The target is the DUF2642 domain-containing protein of Paenibacillus albiflavus.

Target sequence: MLKRHVTLQQAAVDGKKLHIICKDRRTVIGVAERYEDGYVKIRHNDRVTYILFTDIDKIYNIKQKPY

Starting nanobody, numbered sequentially along the chain: QVQLVESGGGSVQAGGSLRLSCAASGNISSINILGWFRQAPGKEREGVAALLTRPRDTYYADSVKGRFTVSLDNAKNTVYLQMNSLKPEDTALYYCAAITRLGIVDLGNPNDYSYWGQGTQVTVSA

Predicted starting complex, target first:
Amino acid sequence: MLKRHVTLQQAAVDGKKLHIICKDRRTVIGVAERYEDGYVKIRHNDRVTYILFTDIDKIYNIKQKPY
Amino acid sequence: QVQLVESGGGSVQAGGSLRLSCAASGNISSINILGWFRQAPGKEREGVAALLTRPRDTYYADSVKGRFTVSLDNAKNTVYLQMNSLKPEDTALYYCAAITRLGIVDLGNPNDYSYWGQGTQVTVSA
Repeated sequence: MLKRHVTLQQAAVDGKKLHIICKDRRTVIGVAERYEDGYVKIRHNDRVTYILFTDIDKIYNIKQKPY
Repeated sequence: QVQLVESGGGSVQAGGSLRLSCAASGNISSINILGWFRQAPGKEREGVAALLTRPRDTYYADSVKGRFTVSLDNAKNTVYLQMNSLKPEDTALYYCAAITRLGIVDLGNPNDYSYWGQGTQVTVSA
């Protein structure tokens, strides 16, 4: 879907925290750092996970409270 | 199939440097990620550094950031790990590893890597 590509691109630009559910049921929660060549880079603590866009089932933004 | 052969291990005093090499052969165009792992006696294998070929990116464990650098020589199909400011806690058997599949990859998780070298020993004396 076109909106998913735009959502991932914007999330990486803005450094948004995402909750990603993959088609194989693996769940990845972290800050989007980069979206390029069909991969999204997610950082959680000191770990980094790359997720191929076509393996994503669902994406949710995790809102960070401003203060 | 991909084959990986490490070299460059050895003994060095704390504060010293070593450069590890990992020569790749076989179906090397299928390699998406090349990683370095290490295993000290009595410890689990842990990720040290990784290099993605597409998109081009690098990853480092926090314990080695600023001291270790991963790089790739495409002409030689060889990935390097430059290790500077070595500490005794860097003593370990170092492995080169590769991922050829697309998908979901935690760069520091050895279970996500499909191909492994034999390992090369690094020993750092106090």

All structures and outcomes here were predicted computationally and have not been tested by experiment.

The first design changed the binder's Asp106 to Glu in CDR3, where the aspartate formed a salt bridge with target Arg47. The mutant was predicted to outbind the starting nanobody and became the parent. Glu106 rested against Arg47, though without a salt bridge in this model. The longer side chain may have fitted the arginine better while keeping a complementary charge nearby.

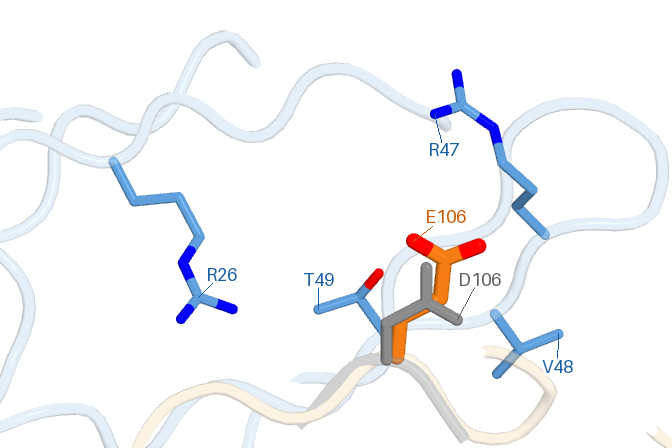
Asp106 to Glu near target Arg47, Val48 and Thr49, with the old side chain gray, the new one orange and target residues blue. Only one of the repeated predictions is pictured each time, with dashes for its possible hydrogen bonds; the discussion ignores those that don't recur across predictions.

In CDR2, the binder's Leu52, which lay against target Tyr50, was mutated to Ala. Taken on its own, this mutation appeared to strongly disfavor predicted binding. The model found no reliable placement for the binder, possibly because a methyl group left too much of the aromatic ring uncovered.

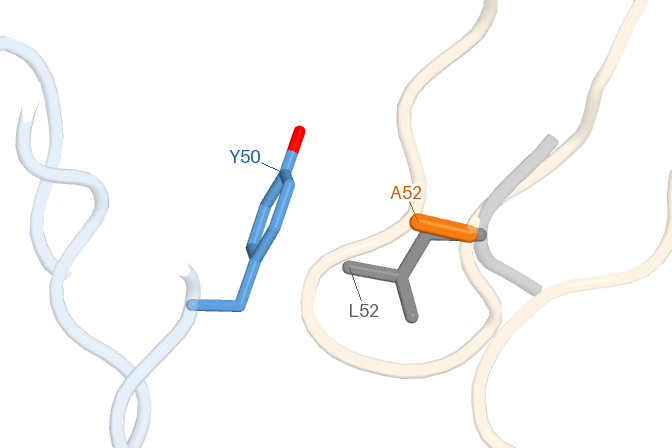
Leu52 to Ala beside target Tyr50.

Asp57 to Val replaced a CDR2 residue that formed salt bridges with target Arg34 and Lys41, and both hydrogen-bonded to and packed against Tyr50. With valine in place, the binder was expected to hold the target far more loosely. No dependable complex emerged. Valine can neither balance positive charges nor accept a side-chain hydrogen bond, which probably explained the loss.

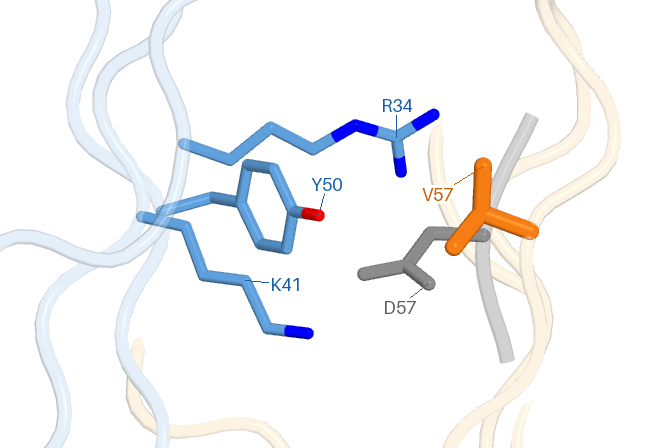
Asp57 to Val, overlaid on the parent's pose, with target Arg34, Lys41 and Tyr50.

Gly103 to Phe added a side chain where the CDR3 backbone hydrogen-bonded to the backbone of target Leu52. Predicted engagement of the target waned sharply, and the binding geometry became uncertain. Glycine permits close approach and unusual backbone angles, and phenylalanine may have denied the loop either.

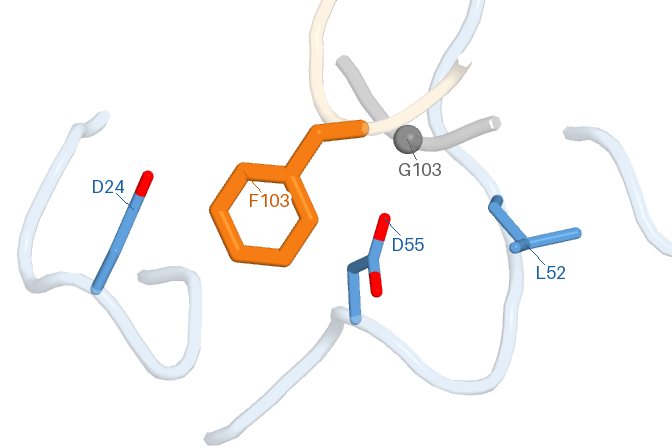
Gly103 to Phe near target Asp24, Leu52 and Asp55.

The next design took Pro55 to Lys in CDR2, where the proline nestled against target Glu36, Asp37, Tyr39 and Tyr50. This binder was predicted to underperform the parent by a wide margin and had no convincing pose. Although the acidic neighbors might seem to invite a lysine, the ring's compact shape and its restraint on the loop probably mattered more.

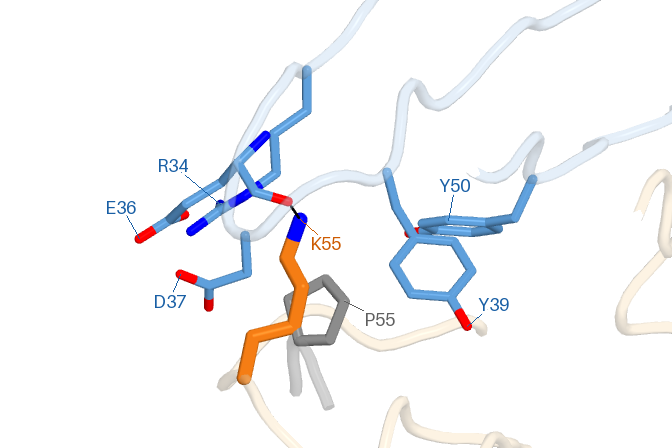
Pro55 to Lys among target Arg34, Glu36, Asp37, Tyr39 and Tyr50.

Glu106 to Val altered the CDR3 residue lying against target Arg47. In the prediction, this mutation weighed heavily against binding, and the complex could not be modelled with confidence. A short, branched hydrocarbon offered the arginine no opposing charge, something both aspartate and glutamate had supplied.

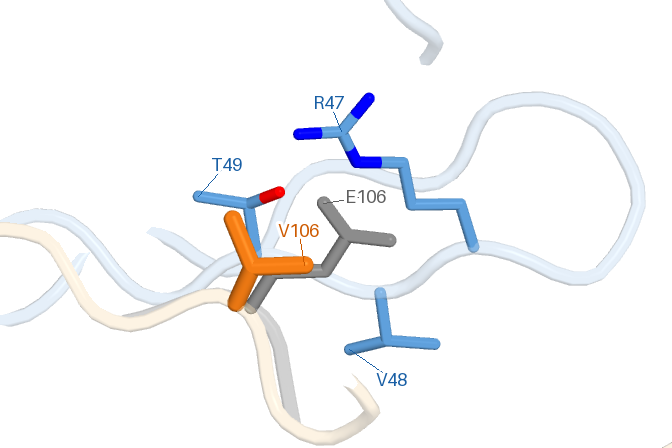
Glu106 to Val near target Arg47, Val48 and Thr49.

Ile104 to Glu changed a CDR3 residue that packed against target Cys22, Arg26, Ile51 and Asp55, and whose backbone hydrogen-bonded to Arg26. Once glutamate was introduced, the computed binding was much looser, with no trustworthy pose. Despite the nearby arginine, a carboxylate was probably costly to bury beside Cys22 and Ile51, and may have been repelled by Asp55.

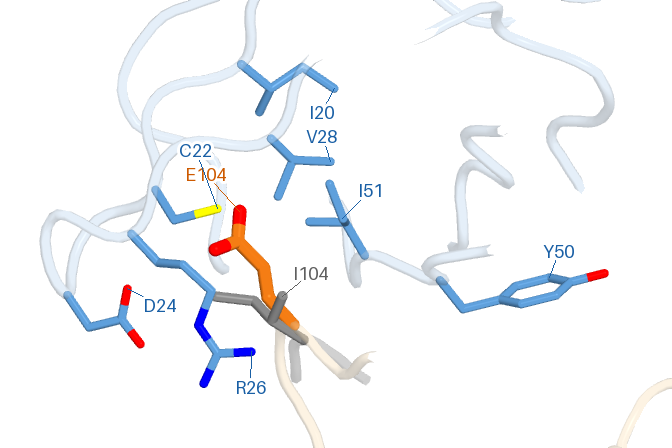
Ile104 to Glu, overlaid on the parent's pose, with target Cys22, Asp24, Arg26 and Ile51.

The binder's Leu52 was then mutated to Tyr at its contact with target Tyr50. Modelled engagement fell steeply, and the binder's position was left unresolved. Together with the alanine result, this suggested a space suited to a medium-sized aliphatic side chain, with little room for a phenol ring.

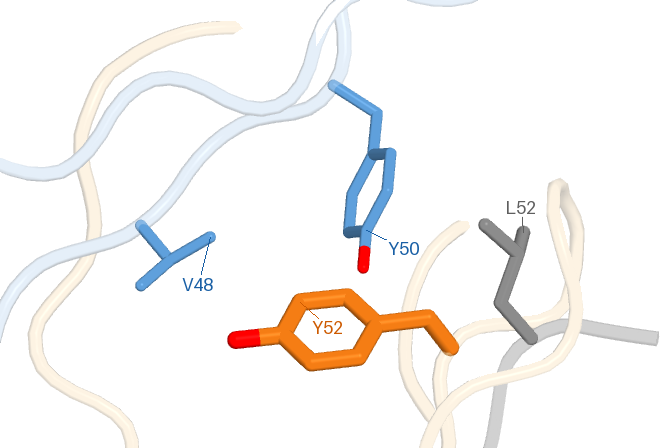
Leu52 to Tyr beside target Val48 and Tyr50.

Leu102 to Pro changed a CDR3 residue that, in the parent, leaned on target Tyr39. The proline variant was predicted to outbind the parent and took its place, carrying Glu106 forward. Pro102 packed against target Leu52 instead. The contacts alone did not explain the gain, although a smaller residue may have let the loop settle more comfortably.

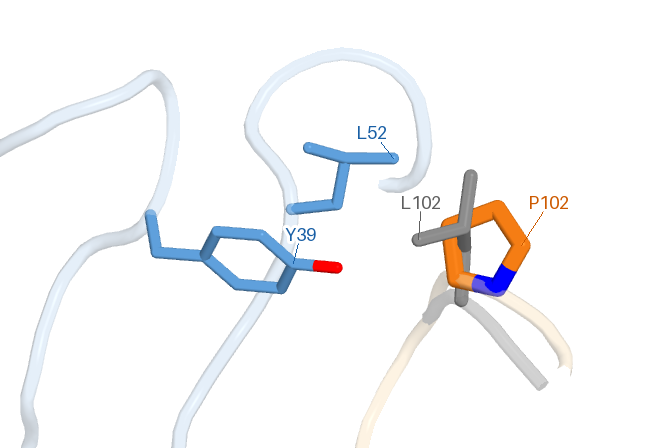
Leu102 to Pro with target Tyr39 and Leu52.

Ile104 to Asp revisited the binder residue lodged among target Cys22, Arg26, Ile51 and Asp55. By itself, the mutation appeared highly unfavorable to modelled binding and yielded no credible complex. Shortening the acid did not help, which pointed to negative charge as the likely difficulty in this partly nonpolar site.

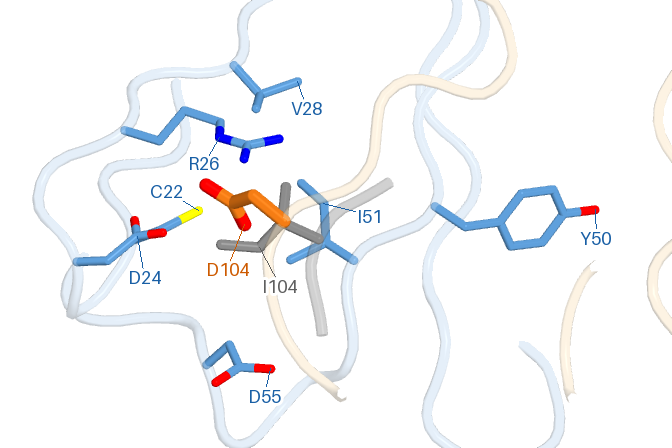
Ile104 to Asp, overlaid on the parent's pose, with target Cys22, Arg26, Ile51 and Asp55.

Arg54 to Gly removed a CDR2 side chain that rested on target Asp37. With glycine there, the binder was predicted to bind far more weakly, and its pose was uncertain. The arginine had formed no salt bridge, but losing its packing and nearby positive charge, or loosening the loop just before Pro55, could have accounted for the drop.

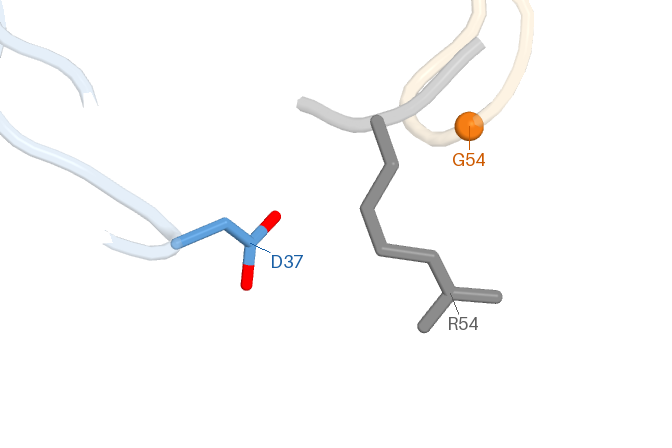
Arg54 to Gly, overlaid on the parent's pose, beside target Asp37.

Ile104 to Trp enlarged the CDR3 side chain facing target Cys22, Arg26, Ile51 and Asp55. Predicted engagement declined greatly. Tryptophan kept the packing with Cys22, Arg26 and Ile51 and reached Thr27, Val28 and Thr49, but lost the Asp55 contact and the backbone hydrogen bond to Arg26. Elsewhere, the binder's Glu106 gained a salt bridge with target Arg47, while its Leu107 stopped packing on Val48 and its Asp112 lost a salt bridge with Arg26. The bulky ring seemed to win its wider contact by displacing the rest of the loop.

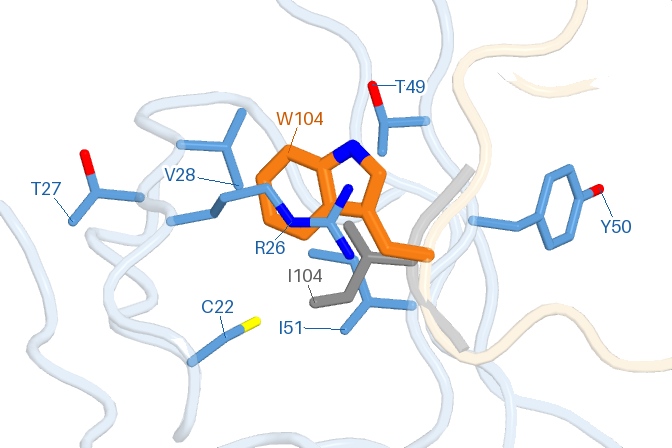
Ile104 to Trp among target Cys22, Arg26, Thr27, Val28, Thr49 and Ile51.

Glu106 to Gln swapped the binder's acid for an amide at the contact with target Arg47. The resulting binder fell far short of the parent in predicted binding. Gln106 still lay against Arg47, and since the two side chains are nearly the same shape, the missing charge was the likeliest cause.

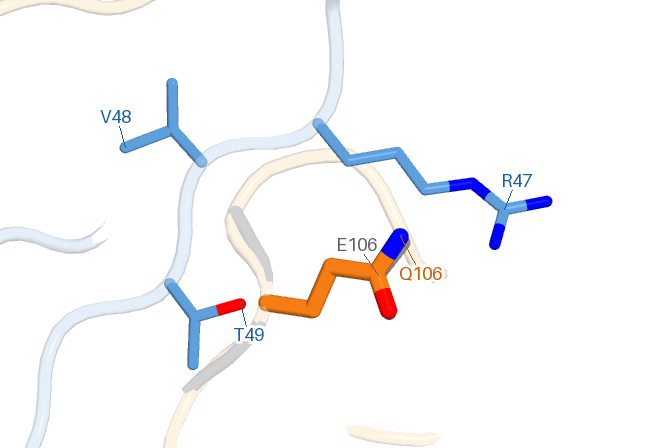
Glu106 to Gln near target Arg47, Val48 and Thr49.

Pro102 to Ser replaced the CDR3 ring that sat against target Leu52. Taken alone, the mutation appeared neutral for predicted binding, and the parent kept its proline. Ser102 only grazed target Tyr39 and Leu52, while the backbone of the binder's Gly103 gained a hydrogen bond to Tyr39. That bond may have offset the lost packing, or the earlier gain may have owed more to removing leucine's bulk than to proline's rigidity.

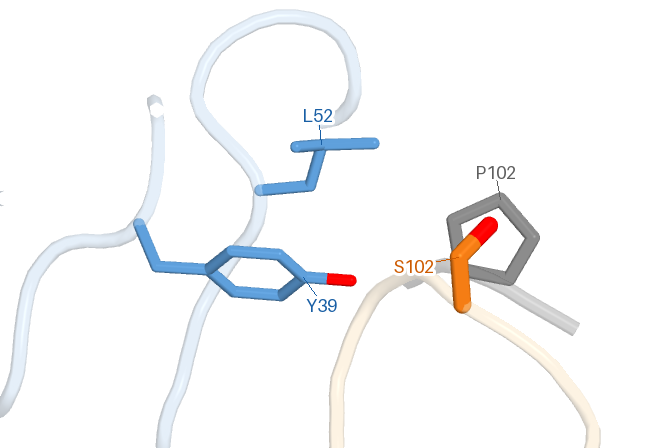
Pro102 to Ser with target Tyr39 and Leu52.

Glu106 to Arg reversed the binder's charge opposite target Arg47. With this variant, the expected hold on the target was much weaker, and no pose could be assigned reliably. Repulsion between the arginines was a plausible cause, consistent with only acidic residues having fared well here.

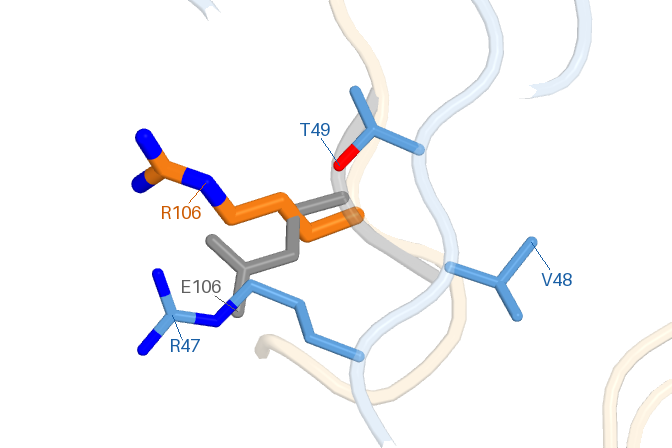
Glu106 to Arg near target Arg47, Val48 and Thr49.

Ile104 to Thr put a hydroxyl on the CDR3 residue that contacted target Cys22, Arg26, Ile51 and Asp55. Predicted engagement intensified, and the mutation was kept. Thr104 still packed on Arg26 and Ile51, but gave up the Cys22 contact and the backbone hydrogen bond to Arg26. Its side chain hydrogen-bonded to the backbone of target Leu52, and both its side chain and backbone bonded to Asp55. The binder's Gly103 exchanged its backbone bond with target Leu52 for one to Tyr39, which also gained a hydrogen bond from Asn32 in CDR1. Threonine probably suited the site because it retained isoleucine's branching while adding a small, uncharged hydrogen-bond donor.

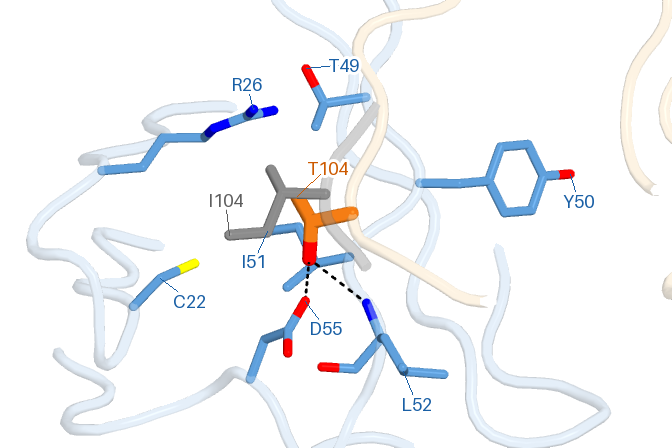
Ile104 to Thr among target Cys22, Arg26, Ile51, Leu52 and Asp55.

The best design combined Asp106 to Glu, Leu102 to Pro and Ile104 to Thr. It was predicted to bind far better than the starting nanobody, with a confidently modelled interface in which Glu106 formed a salt bridge with target Arg47.

Its sequence was: QVQLVESGGGSVQAGGSLRLSCAASGNISSINILGWFRQAPGKEREGVAALLTRPRDTYYADSVKGRFTVSLDNAKNTVYLQMNSLKPEDTALYYCAAITRPGTVELGNPNDYSYWGQGTQVTVSA

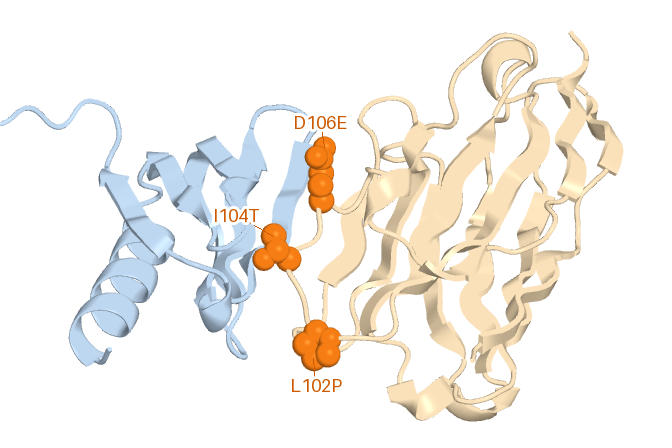
The final complex, with the target pale blue, the binder pale orange and the mutated side chains shown as orange spheres.

Overall, the predictions favored a CDR3 running along the target's Val48 to Leu52 strand, with the binder's Val105 and Leu107 pairing backbone to backbone with target Tyr50 and Val48. Within that loop, they favored proline or serine at 102, glycine at 103, a small, branched, neutral donor at 104 facing target Asp55, and an acid at 106, preferably glutamate, facing Arg47. In CDR2, they favored keeping Leu52 on target Tyr50, Arg54 by Asp37, Pro55 against the patch around Tyr39, and Asp57 between Arg34, Lys41 and Tyr50.

The changes to avoid, on these predictions, were an acid or a large ring at binder position 104, a neutral or positive residue at 106, bulk at 103, a much smaller or larger residue at 52, and the replacements tried at 54, 55 and 57. The binder's Asp112 salt bridge with target Arg26 was never tested directly, nor were the like-charge pairings of framework Asp62 and Lys65 with target Asp46 and Arg43, respectively.